The site on this MarR-type helix-turn-helix domain protein posed a mixed chemical problem. Its helices presented aromatic and aliphatic side chains interspersed with lysines and arginines, so a binder had to cover greasy surface while accommodating the charges beside it.

Target sequence: MGKTREQSIQMLLEKLACIFRTVASNTEFPFKQNHLNKTQAHILFFVARSKNDIAVKDLAKALKITSGAVTQYLNELVTKGLVKREEDQKDRRILKITLTESTKKHFETFKKVYFSAVCPLFADLADGEINQIAALLGKIRTDF

The starting design was a three-helix minibinder of 64 residues: MSDDDDDETRQQAAQLVGYLVQFGPEDKESRKIIKIIIEALLAEETDEDNRRSLQSWLDYLNSQ

The two are predicted to dock like this:
Amino acid sequence: MGKTREQSIQMLLEKLACIFRTVASNTEFPFKQNHLNKTQAHILFFVARSKNDIAVKDLAKALKITSGAVTQYLNELVTKGLVKREEDQKDRRILKITLTESTKKHFETFKKVYFSAVCPLFADLADGEINQIAALLGKIRTDF
Amino acid sequence: MSDDDDDETRQQAAQLVGYLVQFGPEDKESRKIIKIIIEALLAEETDEDNRRSLQSWLDYLNSQ
């Protein structure tokens, strides 16, 4: 009995999730010595991605937690030297959250470590096969 | 024991998504691949905090 289209899609999603979790388990994350909890790590990464200074209200909305909770987590991240608060130049009532220079350097180092951890997982695939997988993934709709 | 390993792996995957969004190439094709990964993870994720984190990144990518 052949697989249905639904069964094939379910298997694909399971394989993608499994591969990505394997990548994650083989990747050494930065800031492990800082003992960040899930929410603190999420805040840190969100601040890192925001090239336009981000405020407490933006973080609270993005993370679906209260501004008070965001403020408490930010106080800890500031104490750990990972982020800083700066007044917005156009509206000094707004405090923007940015990475410290030390934190930016740690993320740059992680990029190199991440790639070194990921490459061996694909050792049994030829370059052409990797390109074929990427091309096929490119056909999947993600703009709903 | 394996349940504990699964929980840690799921948390690491949610954190790695944040890294890929931050460090990954910003072109449309790279963002599309990250969105596919997030959807695959969400399909199996039961932890509320991990789901919130993953959905937050997906919403961010969709707003770009």
């Amino acid at each position: 009995m052949g697989k249905t289209r639904e069964q094939s899609i379910q298997m694909l999603l399971e394989k993608l999730a499994c591969i990505f979790r394997t990548v994650a388990s083989n990747t050494e994350f930065p800031f492990k010595q800082n003992h960040l909890n899930k929410t603190q790590a999420h805040i840190l990464f969100f601040v890192a991605r925001s090239k336009n200074d981000i405020a407490v209200k933006d973080l609270a909305k993005a993370l679906k937690i209260t501004s008070g909770a965001v403020t408490q987590y930010l106080n800890e991240l500031v104490t750990k030297g990972l982020v800083k608060r700066e007044e917005d130049q156009k509206d000094r009532r707004i405090l923007k959250i940015t990475l410290t220079e030390s934190t930016k350097k740690h993320f740059e180092t992680f990029k190199k470590v991440y790639f070194s951890a990921v490459c061996p997982l694909f050792a049994d695939l030829a370059d052409g096969e990797i390109n074929q997988i990427a091309a096929l993934l490119g056909k999947i709709r993600t703009d709903f | 024991m394996s349940d504990d390993d699964d929980d840690e792996t799921r948390q690491q995957a949610a954190q790695l998504v944040g890294y890929l969004v931050q460090f990954g190439p910003e072109d449309k094709e790279s963002r599309k691949i990250i969105k596919i990964i997030i959807e695959a993870l969400l399909a199996e994720e039961t932890d509320e905090d991990n789901r919130r984190s993953l959905q937050s990144w997906l919403d961010y990518l969709n707003s770009q």

All the structures and binding outcomes here were computed, and none was measured.

The first step combined Gln15Met and Glu26Lys in the binder, and predicted affinity was essentially unaltered. In helix 1, methionine kept the glutamine's contact with target Phe29 and also reached Ala41 and Phe45. In the following loop, the charge reversal cost the binder its salt bridges to target Arg49 and Lys51. A gain may have offset a loss, or neither mattered much. The starting sequence remained the working design.

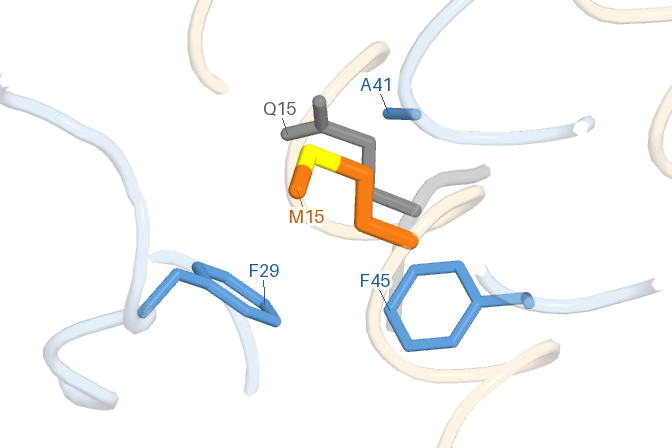
Gln15Met is shown with target Phe29, Ala41 and Phe45, the old side chain in gray, the new one in orange and the target residues in blue. In every panel, a dashed line is a polar contact in that particular model; the text goes by what most predictions agree on, which may be fewer bonds.

The next step made Gln11Asp, which the model suggested would improve binding. This helix 1 glutamine had simply rested against target Lys38, whereas aspartate formed a salt bridge with it. Pairing that charge apparently outweighed losses elsewhere, including the hydrogen bond from binder Ser53 to target His42. Asp11 entered the working design.

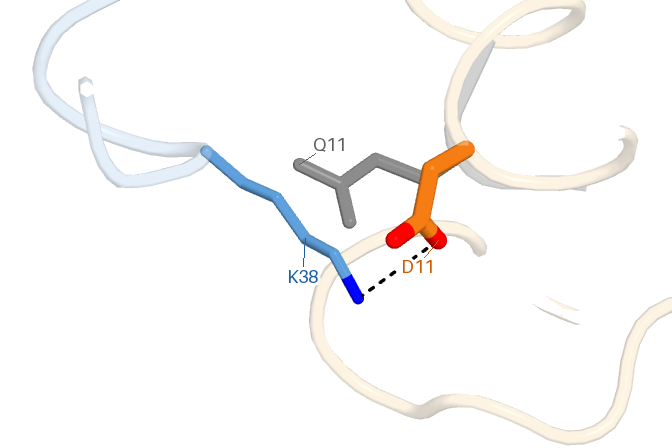
Gln11Asp is shown with target Lys38.

For the variant carrying Tyr19Met and Trp57Asn, computed affinity was similar to that of the working design. In helix 1, Met19 lost target Phe29 but still lay against Pro30, Phe45, Phe107 and Phe110, plausibly as an adequate hydrophobic substitute. In helix 3, Asn57 gave up the tryptophan's hydrogen bond to target His42 and its packing against His42, Phe45 and Phe46. The contacts did not explain why this cost so little, and neither edit was kept.

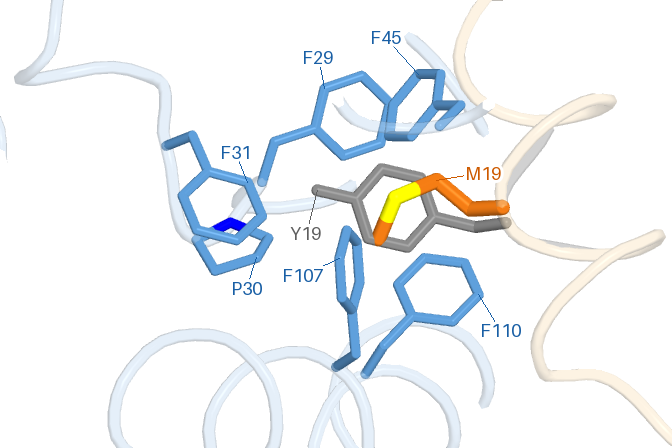
Tyr19Met is shown among target Phe29, Pro30, Phe31, Phe45, Phe107 and Phe110.

The Gln22Ala variant was a keeper, predicted to bind better. Near the end of helix 1, the glutamine had touched target Phe45 and Arg49 and hydrogen bonded to the Arg49 backbone. Alanine retained only Phe45, while binder Phe23 gained target Ala48 and binder Ser53 recovered its hydrogen bond to target His42. The smaller side chain may have let the surfaces settle together more comfortably.

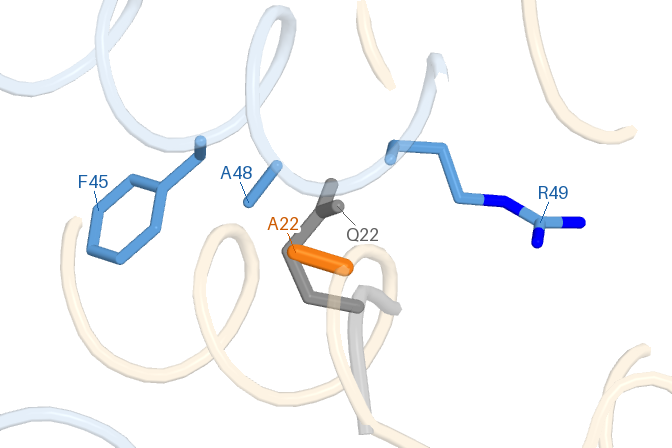
Gln22Ala is shown beside target Phe45, Ala48 and Arg49.

Glu26Lys, made alone on the working design with Asp11 and Ala22, left modelled binding about unchanged. The loop lost its salt bridges to target Arg49 and Lys51, and the lysine lay against Arg49 despite their like charges. Those bridges probably contributed little, as is common where water competes for charged groups. Glu26 stayed.

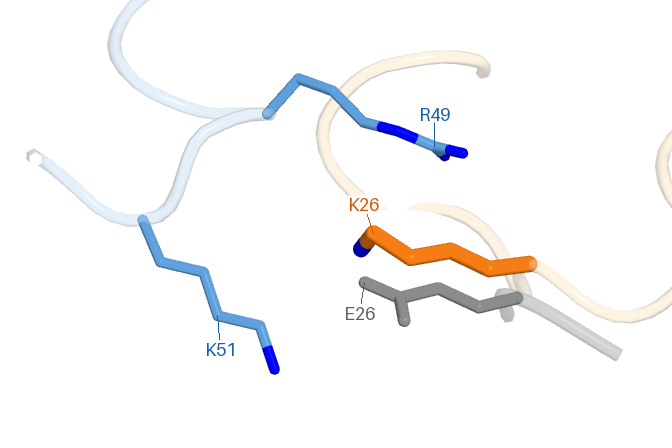
Glu26Lys is shown with target Arg49 and Lys51.

Asp49Glu and Tyr60Gln came together in helix 3 and, as I read the prediction, were a non-event for binding. The longer Glu49 lay against target Lys38, which the aspartate had only grazed. Gln60 kept target Phe46 but lost the tyrosine's packing and hydrogen bond with Arg49, and binder Glu26 also let go of that arginine. This again suggested that contacts with target Arg49 were negotiable. The pair was set aside.

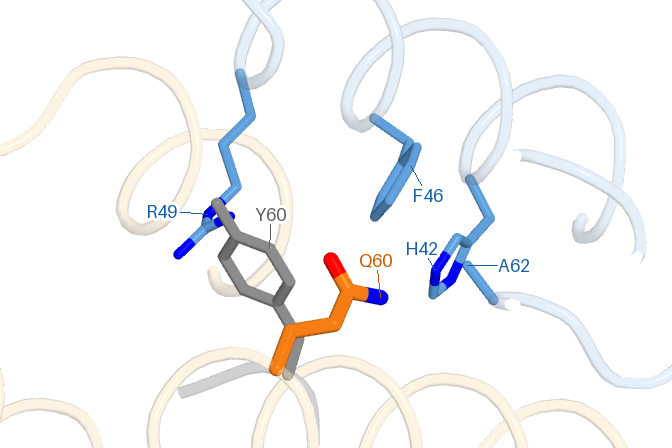
Tyr60Gln is shown near target His42, Phe46, Arg49 and Ala62.

With Lys32Pro, predicted affinity was compromised. From helix 2, the lysine had hydrogen bonded to the backbone of target Gly138 and Ile140, near the C terminus. Proline could donate no such bonds and touched only target Thr142. It also tends to distort helices, so either effect could have been responsible. The working design kept Lys32.

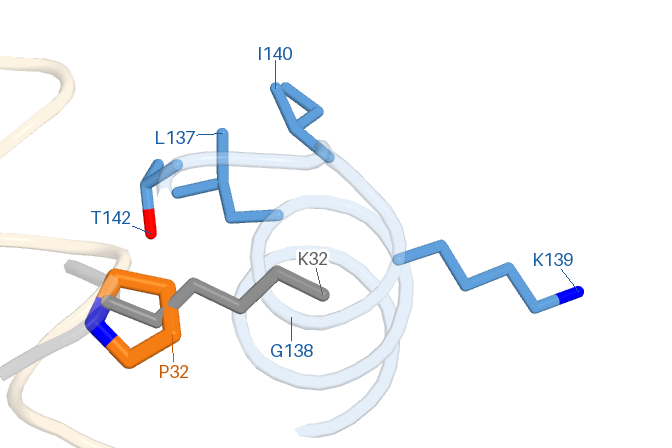
Lys32Pro is shown against target Leu137, Gly138, Lys139, Ile140 and Thr142.

Making Glu8Asp and Leu16Trp together in helix 1 would, by the model's account, impair binding. The shorter Asp8 no longer bridged to target Lys32. Binder Leu16 had nestled among target Phe20, Val23, Ala24, Phe110 and Tyr114; tryptophan lost Val23 and spread toward Thr27 and Phe29, while binder Leu20 came off target Tyr114. I suspected the indole was too bulky for this patch, but the step did not separate the edits, and both were discarded.

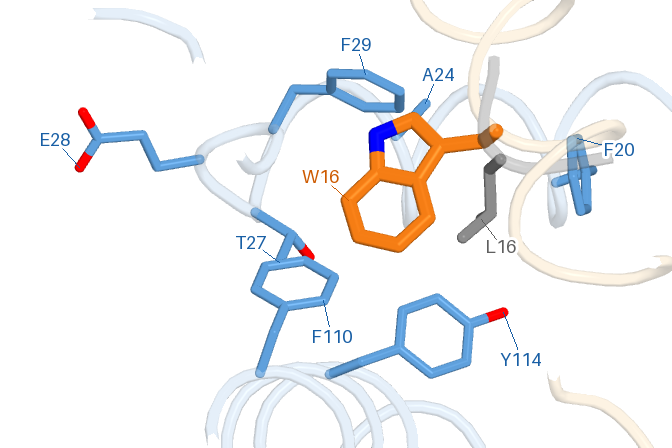
Leu16Trp is shown among target residues including Phe20, Ala24, Thr27, Phe29, Phe110 and Tyr114.

Variant Asn62Arg had a predicted affinity much like the working design's. At the end of helix 3, the asparagine had only brushed target Thr142, and arginine found no lasting partner. The position seemed too peripheral to matter, and the edit was not adopted.

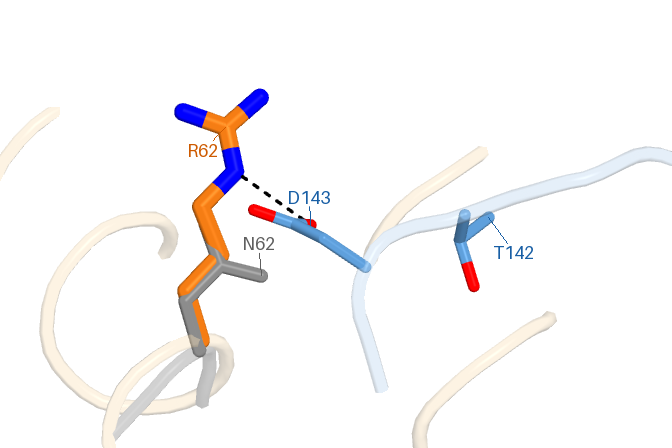
Asn62Arg is shown near target Thr142 and Asp143.

Pairing Arg10Ser with Glu26Lys brought no real gain or loss in computed binding. In helix 1, serine removed a positive charge next to target Arg21, along with most of the contact there. Lys26 again traded salt bridges for a like charge beside target Arg49. Since Glu26Lys alone had been neutral, relieving the repulsion at position 10 probably offered little. Neither edit went forward.

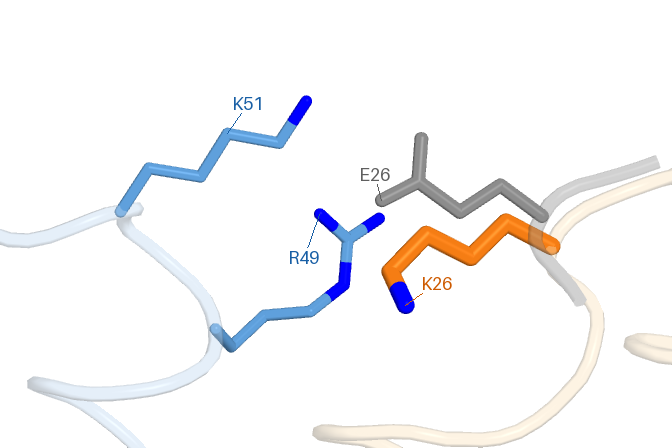
Glu26Lys is shown beside target Arg49 and Lys51.

Gly18Trp greatly weakened predicted binding. This helix 1 glycine had scarcely met target Phe45, whereas tryptophan pressed against Lys38, Ala41, His42 and Phe45. Meanwhile, earlier in the same helix, binder Arg10 and Ala13 lost target Arg21. The ring may have acted as a wedge, making local contacts while unsettling the fit of the helix. Glycine was retained.

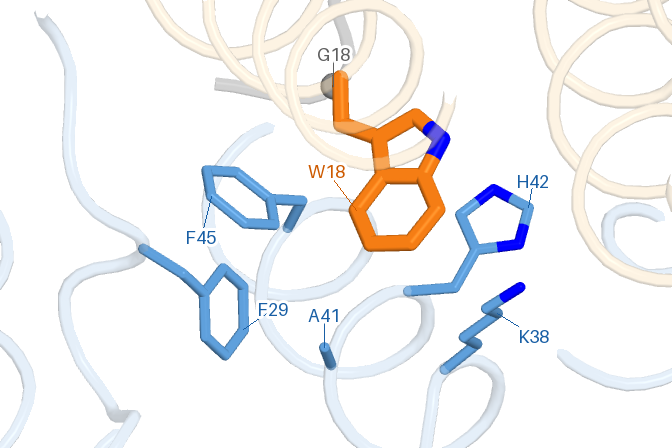
Gly18Trp is shown with target Phe29, Lys38, Ala41, His42 and Phe45.

To my eye, Glu8Lys made no real difference to modelled binding. It turned a salt bridge between the start of helix 1 and target Lys32 into an encounter between like charges, and it was not kept. That this bridge seemed dispensable made Leu16Trp the likelier culprit in the earlier pairing with Glu8Asp.

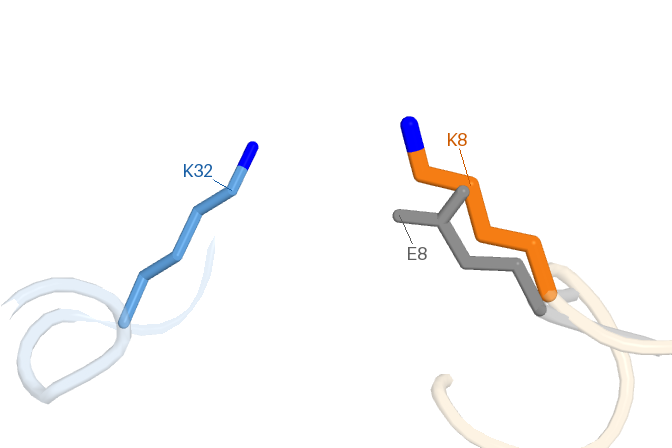
Glu8Lys is shown with target Lys32.

For Leu41Lys, predicted affinity fell. The helix 2 leucine had covered target Ala17, Phe20 and Arg21, while lysine made no persistent contact, and binder Thr9 and Arg10 lost Arg21 too. A positive charge was presumably ill suited to a hydrophobic patch bordered by arginine. The leucine stayed.

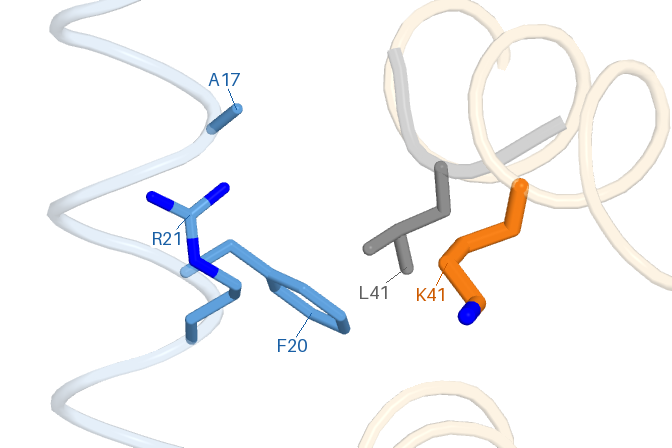
Leu41Lys is shown near target Ala17, Phe20 and Arg21.

Another step combined Gln15Phe with Ser53Ile, and the prediction was that binding would improve. Where the helix 1 glutamine had touched only target Phe29, the phenyl ring also reached Lys38, Ala41 and His42. From helix 3, Ile53 exchanged the serine's hydrogen bond to target His42 for packing against His42 and Lys38. Neighbouring binder Arg52 gained hydrogen bonds to target Thr39 and the Leu63 backbone. Covering the same patch from two helices plausibly buried more nonpolar surface, although neither edit could be credited alone. Both joined the working design.

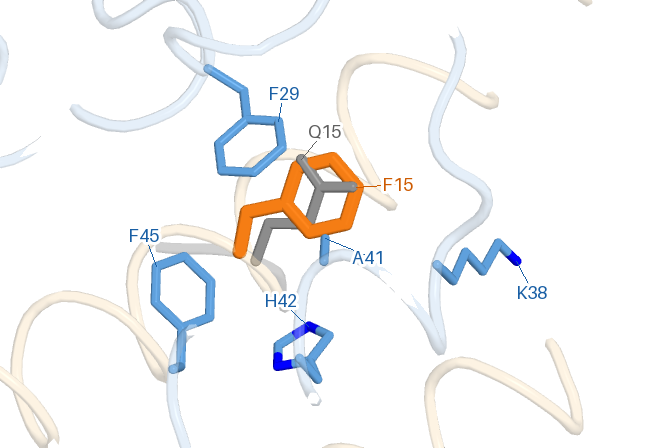
Gln15Phe is shown among target Phe29, Lys38, Ala41, His42 and Phe45.

On this new background, variant Glu26Lys had about the same computed affinity as the working design. The loop residue still leaned on target Arg49, with a like charge replacing the salt bridge. The position again appeared indifferent to charge, and glutamate remained.

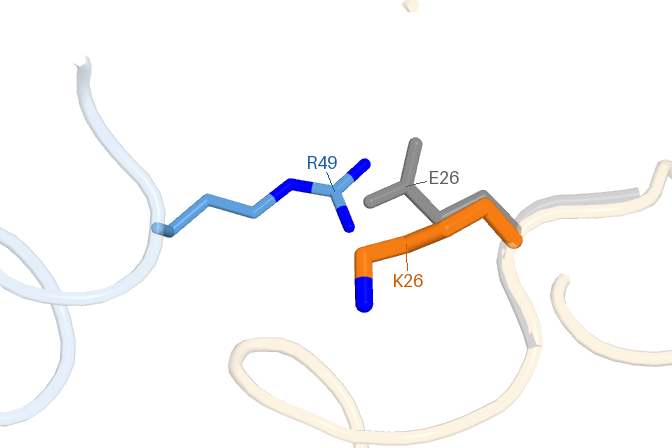
Glu26Lys is shown with target Arg49.

The Leu41Met variant was one to drop, with weaker predicted binding. Methionine kept target Phe20 but lost Ala17 and Arg21, and further along helix 2, binder Lys32 lost its hydrogen bond to target Ile140. Taken with the lysine result, this suggested that hydrophobicity alone was insufficient and that leucine's branched shape mattered.

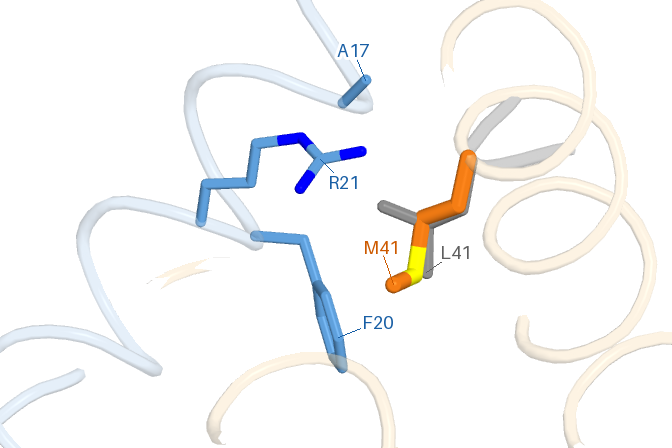
Leu41Met is shown against target Ala17, Phe20 and Arg21.

The best design overall carried Gln11Asp, Gln15Phe, Gln22Ala and Ser53Ile. It was predicted to bind far better than the starting design, and its interface was modelled with confidence.

Final sequence: MSDDDDDETRDQAAFLVGYLVAFGPEDKESRKIIKIIIEALLAEETDEDNRRILQSWLDYLNSQ

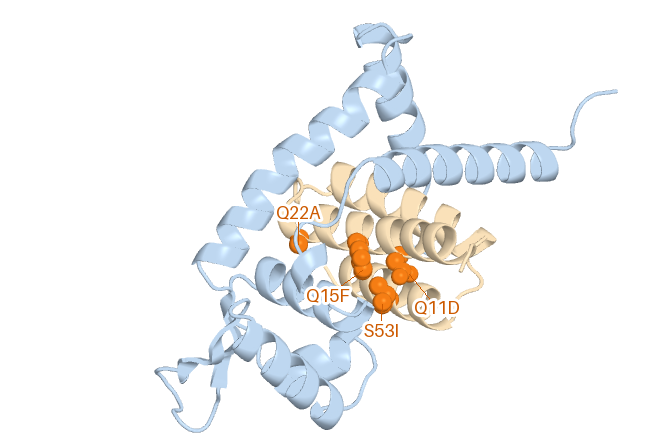
The whole final complex is shown with the target in pale blue, the binder in pale orange and the side chains that differ from the start as orange spheres.

Taken together, the predictions favored a binder with a closely fitted hydrophobic face. Binder Leu16, Val17, Leu20, Ile37 and Leu41 gathered around target Phe20, with leucine preferred over lysine or methionine at 41 and probably over tryptophan at 16. Facing target Phe45, they favored small residues, glycine at 18 and alanine at 22. Around target Lys38 and His42, they favored an acid at 11 and the nonpolar pair Phe15 and Ile53, while a lysine at binder position 32 held the backbone near the target's C terminus. Charge mattered little at binder positions 8, 26 and 62. What the predictions disfavored was proline at 32, disturbance of the fitted leucines and, above all, a bulky ring at 18.